Interviewer: The target is the nitrite-sensitive transcriptional repressor NsrR from Paracoccaceae: MKLSHHSDYALRTMIQLATSGDELVSIRHIAQTYGISHNHLMKIVQGLGRAGFIETVRGRHGGLRLARPASEISLGALVRHTEGENGLVDCTGCLIAPACGLPSVLAEAMQAFLAVLDGYRLSDVASRSHMLRALFDIPTSAAPSQHALDPAQCHTN

The starting binder is a 121-residue nanobody: QVQLVESGGALVQPGGSLRLSCAASGFTSSINAVRWYRQAPGKEREWVAGIWFRDGTTSYEDSVEGRFTISRDDARNTVYLQMNSLKPEDTAVYYCAATVQDSDGMATEYWGQGTQVTVSS

Where do they meet?

Designer: Every structure and binding outcome here is a computer prediction, not a measurement. Numbering runs sequentially along each chain, without an antibody scheme. The binder's CDR3 loop lies along the target strand from Ile54 to Arg58 and reaches target Arg50 and Arg65. CDR2 covers the target loop from Ala67 to Glu72, CDR1 meets target Glu55, and the framework touches target Asp22. The starting design is our first incumbent, the best so far.

Interviewer: Should Ser59Gly, in the binder's CDR2, be avoided?

Designer: Not necessarily; it is predicted to be neutral, so the incumbent stays. Serine rests against target Pro69, which glycine only grazes. Binder Thr108 also loses its hydrogen bond to target Arg58, apparently at little cost.

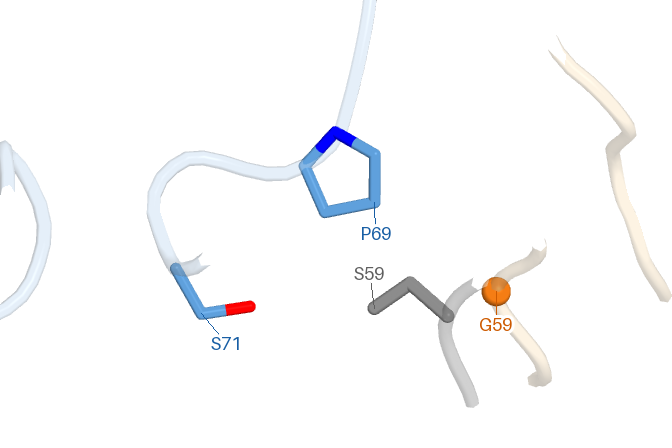
Ser59Gly beside target Pro69 and Ser71, with the old side chain gray, the new orange and target residues blue. Each close-up shows one of several predicted models, with close polar atoms joined by dashes; the text counts only contacts that most of the models share.

Interviewer: Tell me whether Arg35His, in CDR1, gains or loses affinity.

Designer: It loses a great deal of predicted affinity. Arginine forms a salt bridge with target Glu55, which the shorter, mostly neutral histidine probably cannot replace. The mutant cannot be placed reliably, so its contacts are unknown.

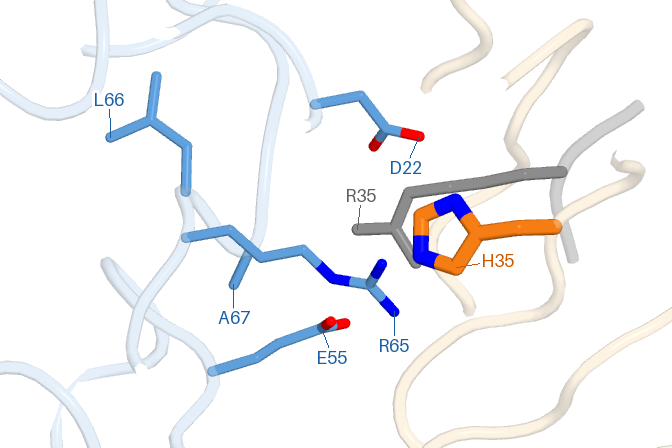
Arg35His with target Asp22, Glu55 and Arg65.

Interviewer: Summarise the binding consequence of Asp104Glu, in CDR3.

Designer: Essentially unaltered in the model, so aspartate stays. Either acid pairs with target Arg50, suggesting that charge matters more than length. Glutamate adds packing there, and binder Asn32 gains a hydrogen bond to target Glu55, without evident benefit.

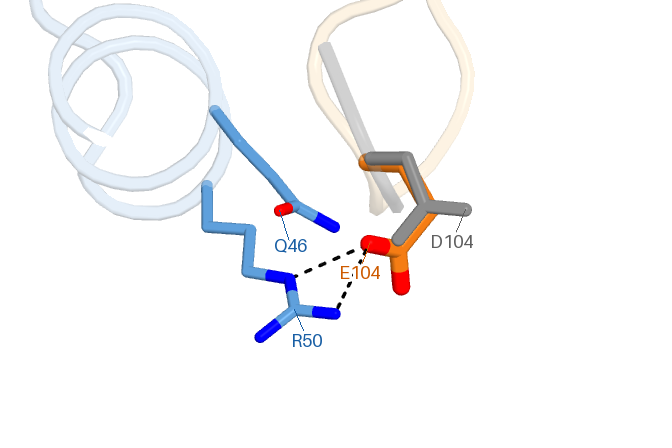
Asp104Glu near target Gln46 and Arg50.

Interviewer: Would Thr108Asp, also in CDR3, bind better or worse than the incumbent?

Designer: Better, by prediction, and it becomes the incumbent. A hydrogen bond to target Arg58 becomes a salt bridge, and a carboxylate plausibly suits that positive side chain better than a hydroxyl does. Binder Gln101 also gains packing against target Glu55.

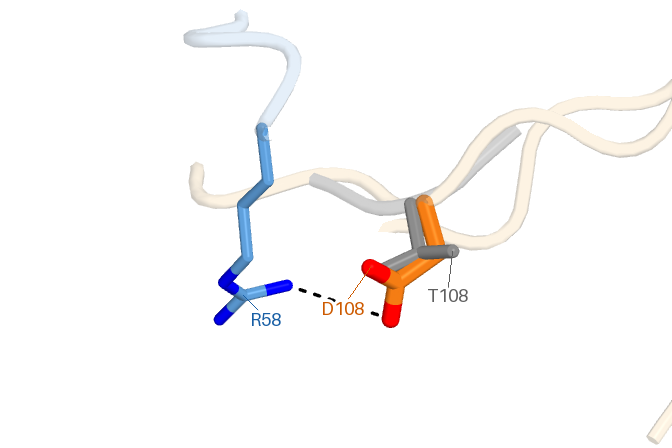
Thr108Asp beside target Arg58.

Interviewer: How does Gly105Leu, in the same loop, stack up against the incumbent?

Designer: Behind it on computed binding. Leucine leans on target Arg50, but glycine's backbone hydrogen bond to target Thr56 disappears, and binder Gln101 lets go of target Ile54 and Glu55. Glycine's flexibility may be what lets the loop follow the strand.

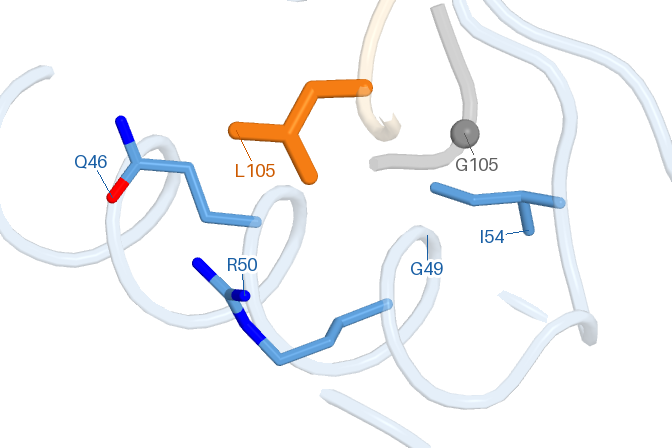
Gly105Leu with target Gly49, Arg50 and Ile54.

Interviewer: Is complex formation favoured or disfavoured by Gln101Thr/Met106Glu, both in CDR3?

Designer: Favoured in the prediction, and both replacements carry forward. Gln101 hydrogen-bonds to the backbone of target Ile54, whereas threonine bonds to target Glu55. Glu106 lies against target Thr56 and Arg58 as methionine does, and its charge may suit that arginine, although no salt bridge appears. Contacts around target Arg68 also change, with binder Thr57 gaining a hydrogen bond. Neither replacement can be credited alone.

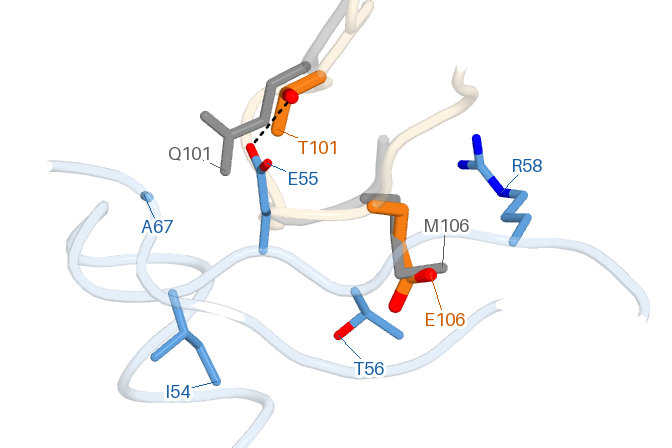
Gln101Thr/Met106Glu with target Ile54, Glu55, Thr56 and Arg58.

Interviewer: Should Thr57Val, in CDR2, be avoided?

Designer: No, it boosts predicted binding and gives a new incumbent. Valine gives up threonine's hydrogen bond to target Arg68 but stays against target Pro69 and Glu72, while binder Trp52 gains packing on that arginine. A methyl in place of the hydroxyl probably suits the nonpolar proline ring.

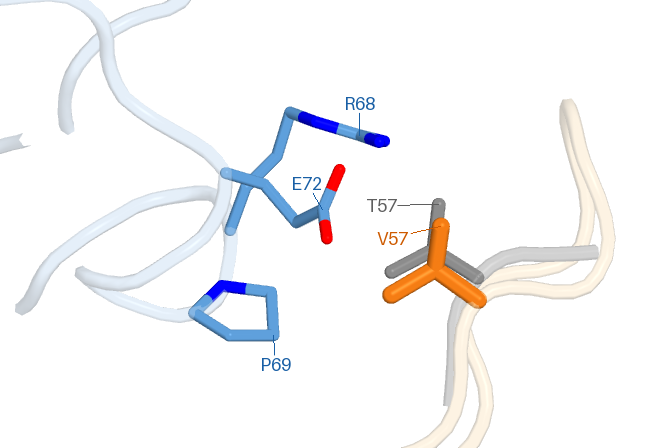
Thr57Val beside target Arg68, Pro69 and Glu72.

Interviewer: Tell me whether Trp52Tyr, in the same loop, gains or loses affinity.

Designer: It loses affinity in the model. Tyrosine still covers target Arg68 and Pro69, but merely rests against target Ala67, where tryptophan hydrogen-bonds to the backbone. The indole seems to place a donor where the phenol cannot.

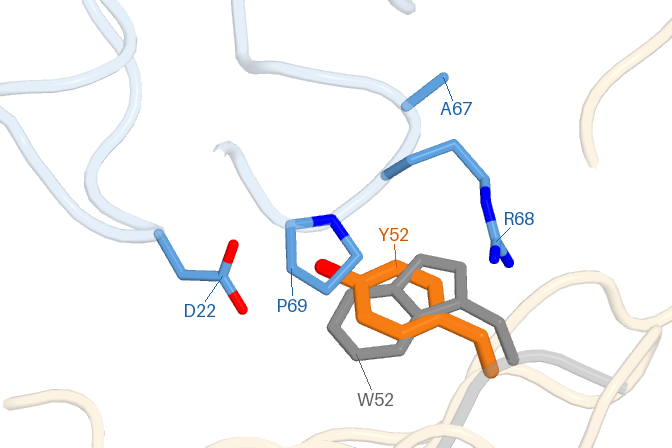
Trp52Tyr with target Ala67, Arg68 and Pro69.

Interviewer: Summarise the consequence of Ala107Asn, in CDR3.

Designer: Greatly reduced predicted binding. Alanine fits against target Glu55 and Val57, with backbone hydrogen bonds to target Thr56 and Arg58. Asparagine keeps those bonds and adds another, but binder Thr101 and Gly105 lose theirs to the strand. The larger, polar side chain may unsettle the neighbouring loop.

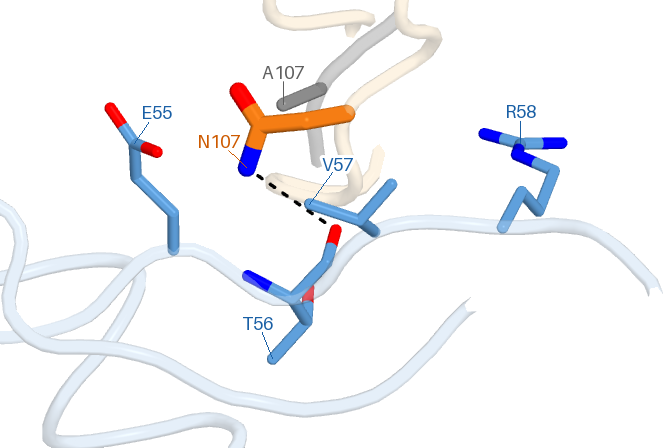
Ala107Asn along target Glu55 to Arg58.

Interviewer: Would Arg35Trp bind better or worse than the incumbent?

Designer: Far worse, by prediction, with no dependable bound arrangement. In the incumbent, this arginine bridges to both target Asp22 and Glu55, despite the positive target Arg65 nearby. As with histidine, an aromatic ring seems a poor substitute for a long, charged side chain.

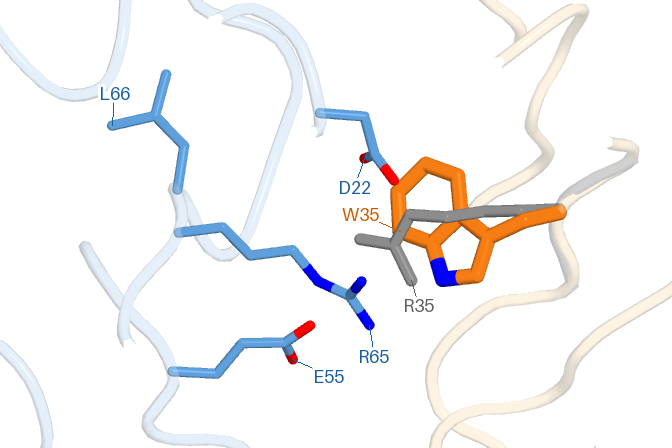
Arg35Trp overlaid on the earlier design's pose, with target Asp22, Glu55 and Arg65.

Interviewer: How does Trp52Leu/Ala107Ile stack up?

Designer: Far behind on modelled binding, and the mutant's position on the target is uncertain. Leucine lacks tryptophan's donor for the target Ala67 backbone, and isoleucine may crowd the strand where alanine fits. Either or both could be responsible.

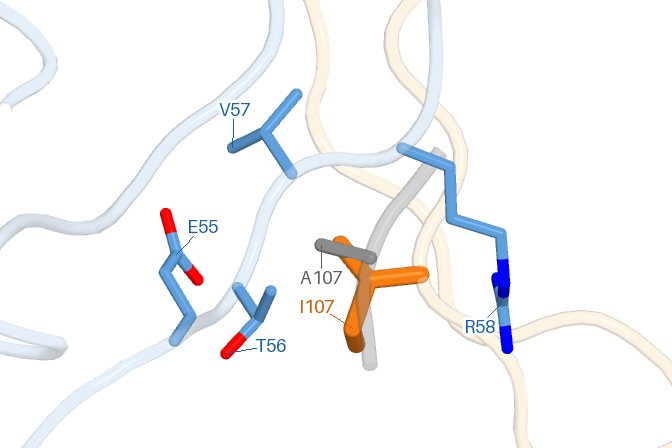
Ala107Ile overlaid on the earlier design's pose, with target Glu55 to Arg58.

Interviewer: Is complex formation favoured or disfavoured by Thr99Ser, in CDR3?

Designer: Neither; it is expected to be about the same, and threonine stays. Its hydrogen bond to target Arg65 seems dispensable, since serine only brushes that residue and target Glu55.

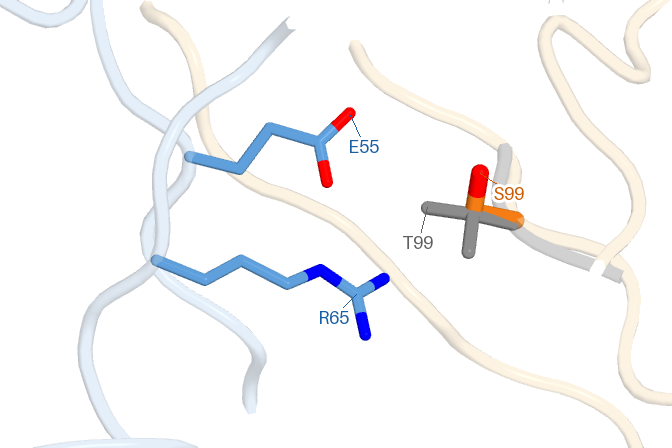
Thr99Ser near target Glu55 and Arg65.

Interviewer: Should Trp52Ile be avoided?

Designer: Yes, predicted binding drops. Tryptophan spans target Ala67 to Pro69, whereas isoleucine finds no lasting contact and the binder shifts. Together with the tyrosine result, this suggests that both the broad ring and its hydrogen bond help seat CDR2.

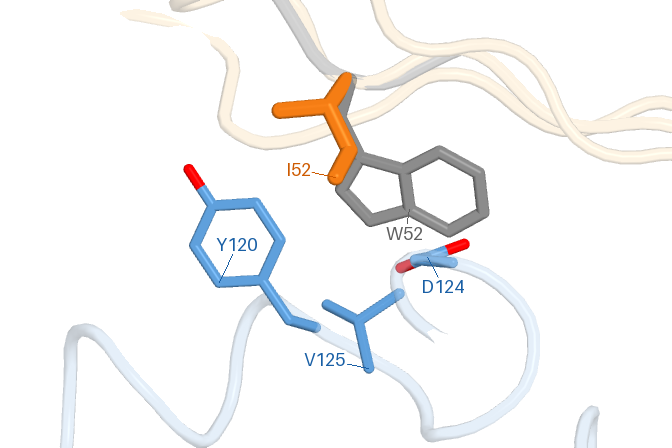
Trp52Ile with the old binder overlaid on the new pose, showing target Tyr120, Asp124 and Val125.

Interviewer: Tell me whether the binder gains or loses affinity with Val57Ser.

Designer: It loses computed affinity. Serine touches target Pro69 but no longer Glu72. Binder Tyr37 loses its hydrogen bond to target Asp22, and binder Asp55 its salt bridge to target Arg68. With threonine also trailing valine, this position appears to prefer a nonpolar side chain.

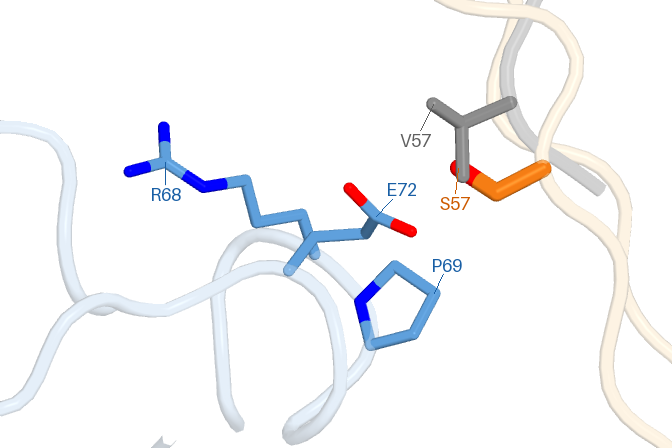
Val57Ser beside target Arg68, Pro69 and Glu72.

Interviewer: Summarise the consequence of combining them as Val57Ser/Thr99Ser.

Designer: Reduced binding in the model. Ser57 reaches both target Pro69 and Glu72 this time, so losing the glutamate contact cannot be the whole explanation. Ser99 again scarcely meets the target, and binder Tyr37 again loses its hydrogen bond. The single mutants point to Val57Ser as the likely cause.

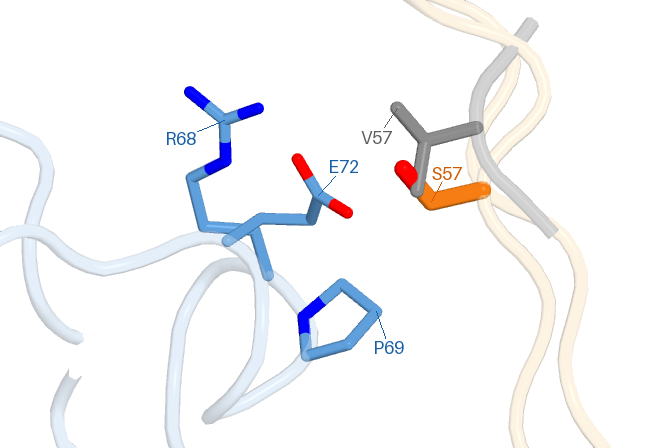
Val57Ser in the double mutant, with target Arg68, Pro69 and Glu72.

Interviewer: Would Thr101Tyr, in CDR3, bind better or worse than the incumbent?

Designer: Far worse, by prediction. Tyrosine trades threonine's hydrogen bond to target Glu55 for packing there and a bond to the target Gly49 backbone. Binder Glu106 gains a salt bridge to target Arg58, but binder Thr99 and Ala107 lose contacts. Bulk may disturb the loop, though these exchanges hardly explain so large a drop.

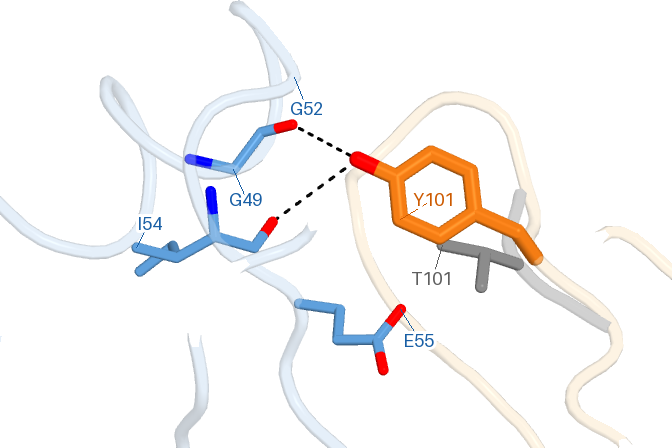
Thr101Tyr with target Gly49, Ile54 and Glu55.

Interviewer: Which design is best overall?

Designer: The one carrying Thr57Val/Gln101Thr/Met106Glu/Thr108Asp, predicted to bind far better than the start, with a confidently modelled interface: QVQLVESGGALVQPGGSLRLSCAASGFTSSINAVRWYRQAPGKEREWVAGIWFRDGVTSYEDSVEGRFTISRDDARNTVYLQMNSLKPEDTAVYYCAATVTDSDGEADEYWGQGTQVTVSS

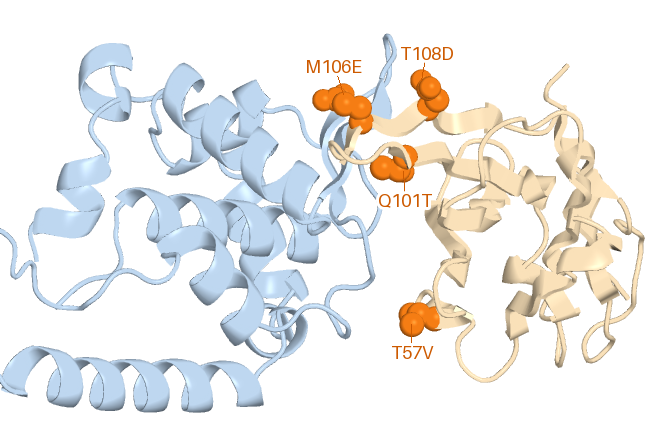
The final complex, with the target pale blue, the binder pale orange and side chains that differ from the start as orange spheres.

Interviewer: What does this target want from a binder?

Designer: The predictions favour matching charges: binder Arg35 against target Asp22 and Glu55, binder Asp108 against target Arg58, and either acid at binder position 104 against target Arg50.

They also favour a CDR3 that pairs backbone to backbone with the target strand through the small Gly105 and Ala107, with Thr101 and Glu106 supported as a pair. In CDR2, they favour Trp52 for its ring and hydrogen bond, and nonpolar Val57 against target Pro69. Binder positions 59 and 99 tolerate the smaller residues tried.

They argue against aromatic rings at binder positions 35 and 101, added bulk at 105 and 107, smaller substitutes for Trp52, and hydroxyl side chains at 57. A new contact is worth little if the surrounding loop loses its fit to make it.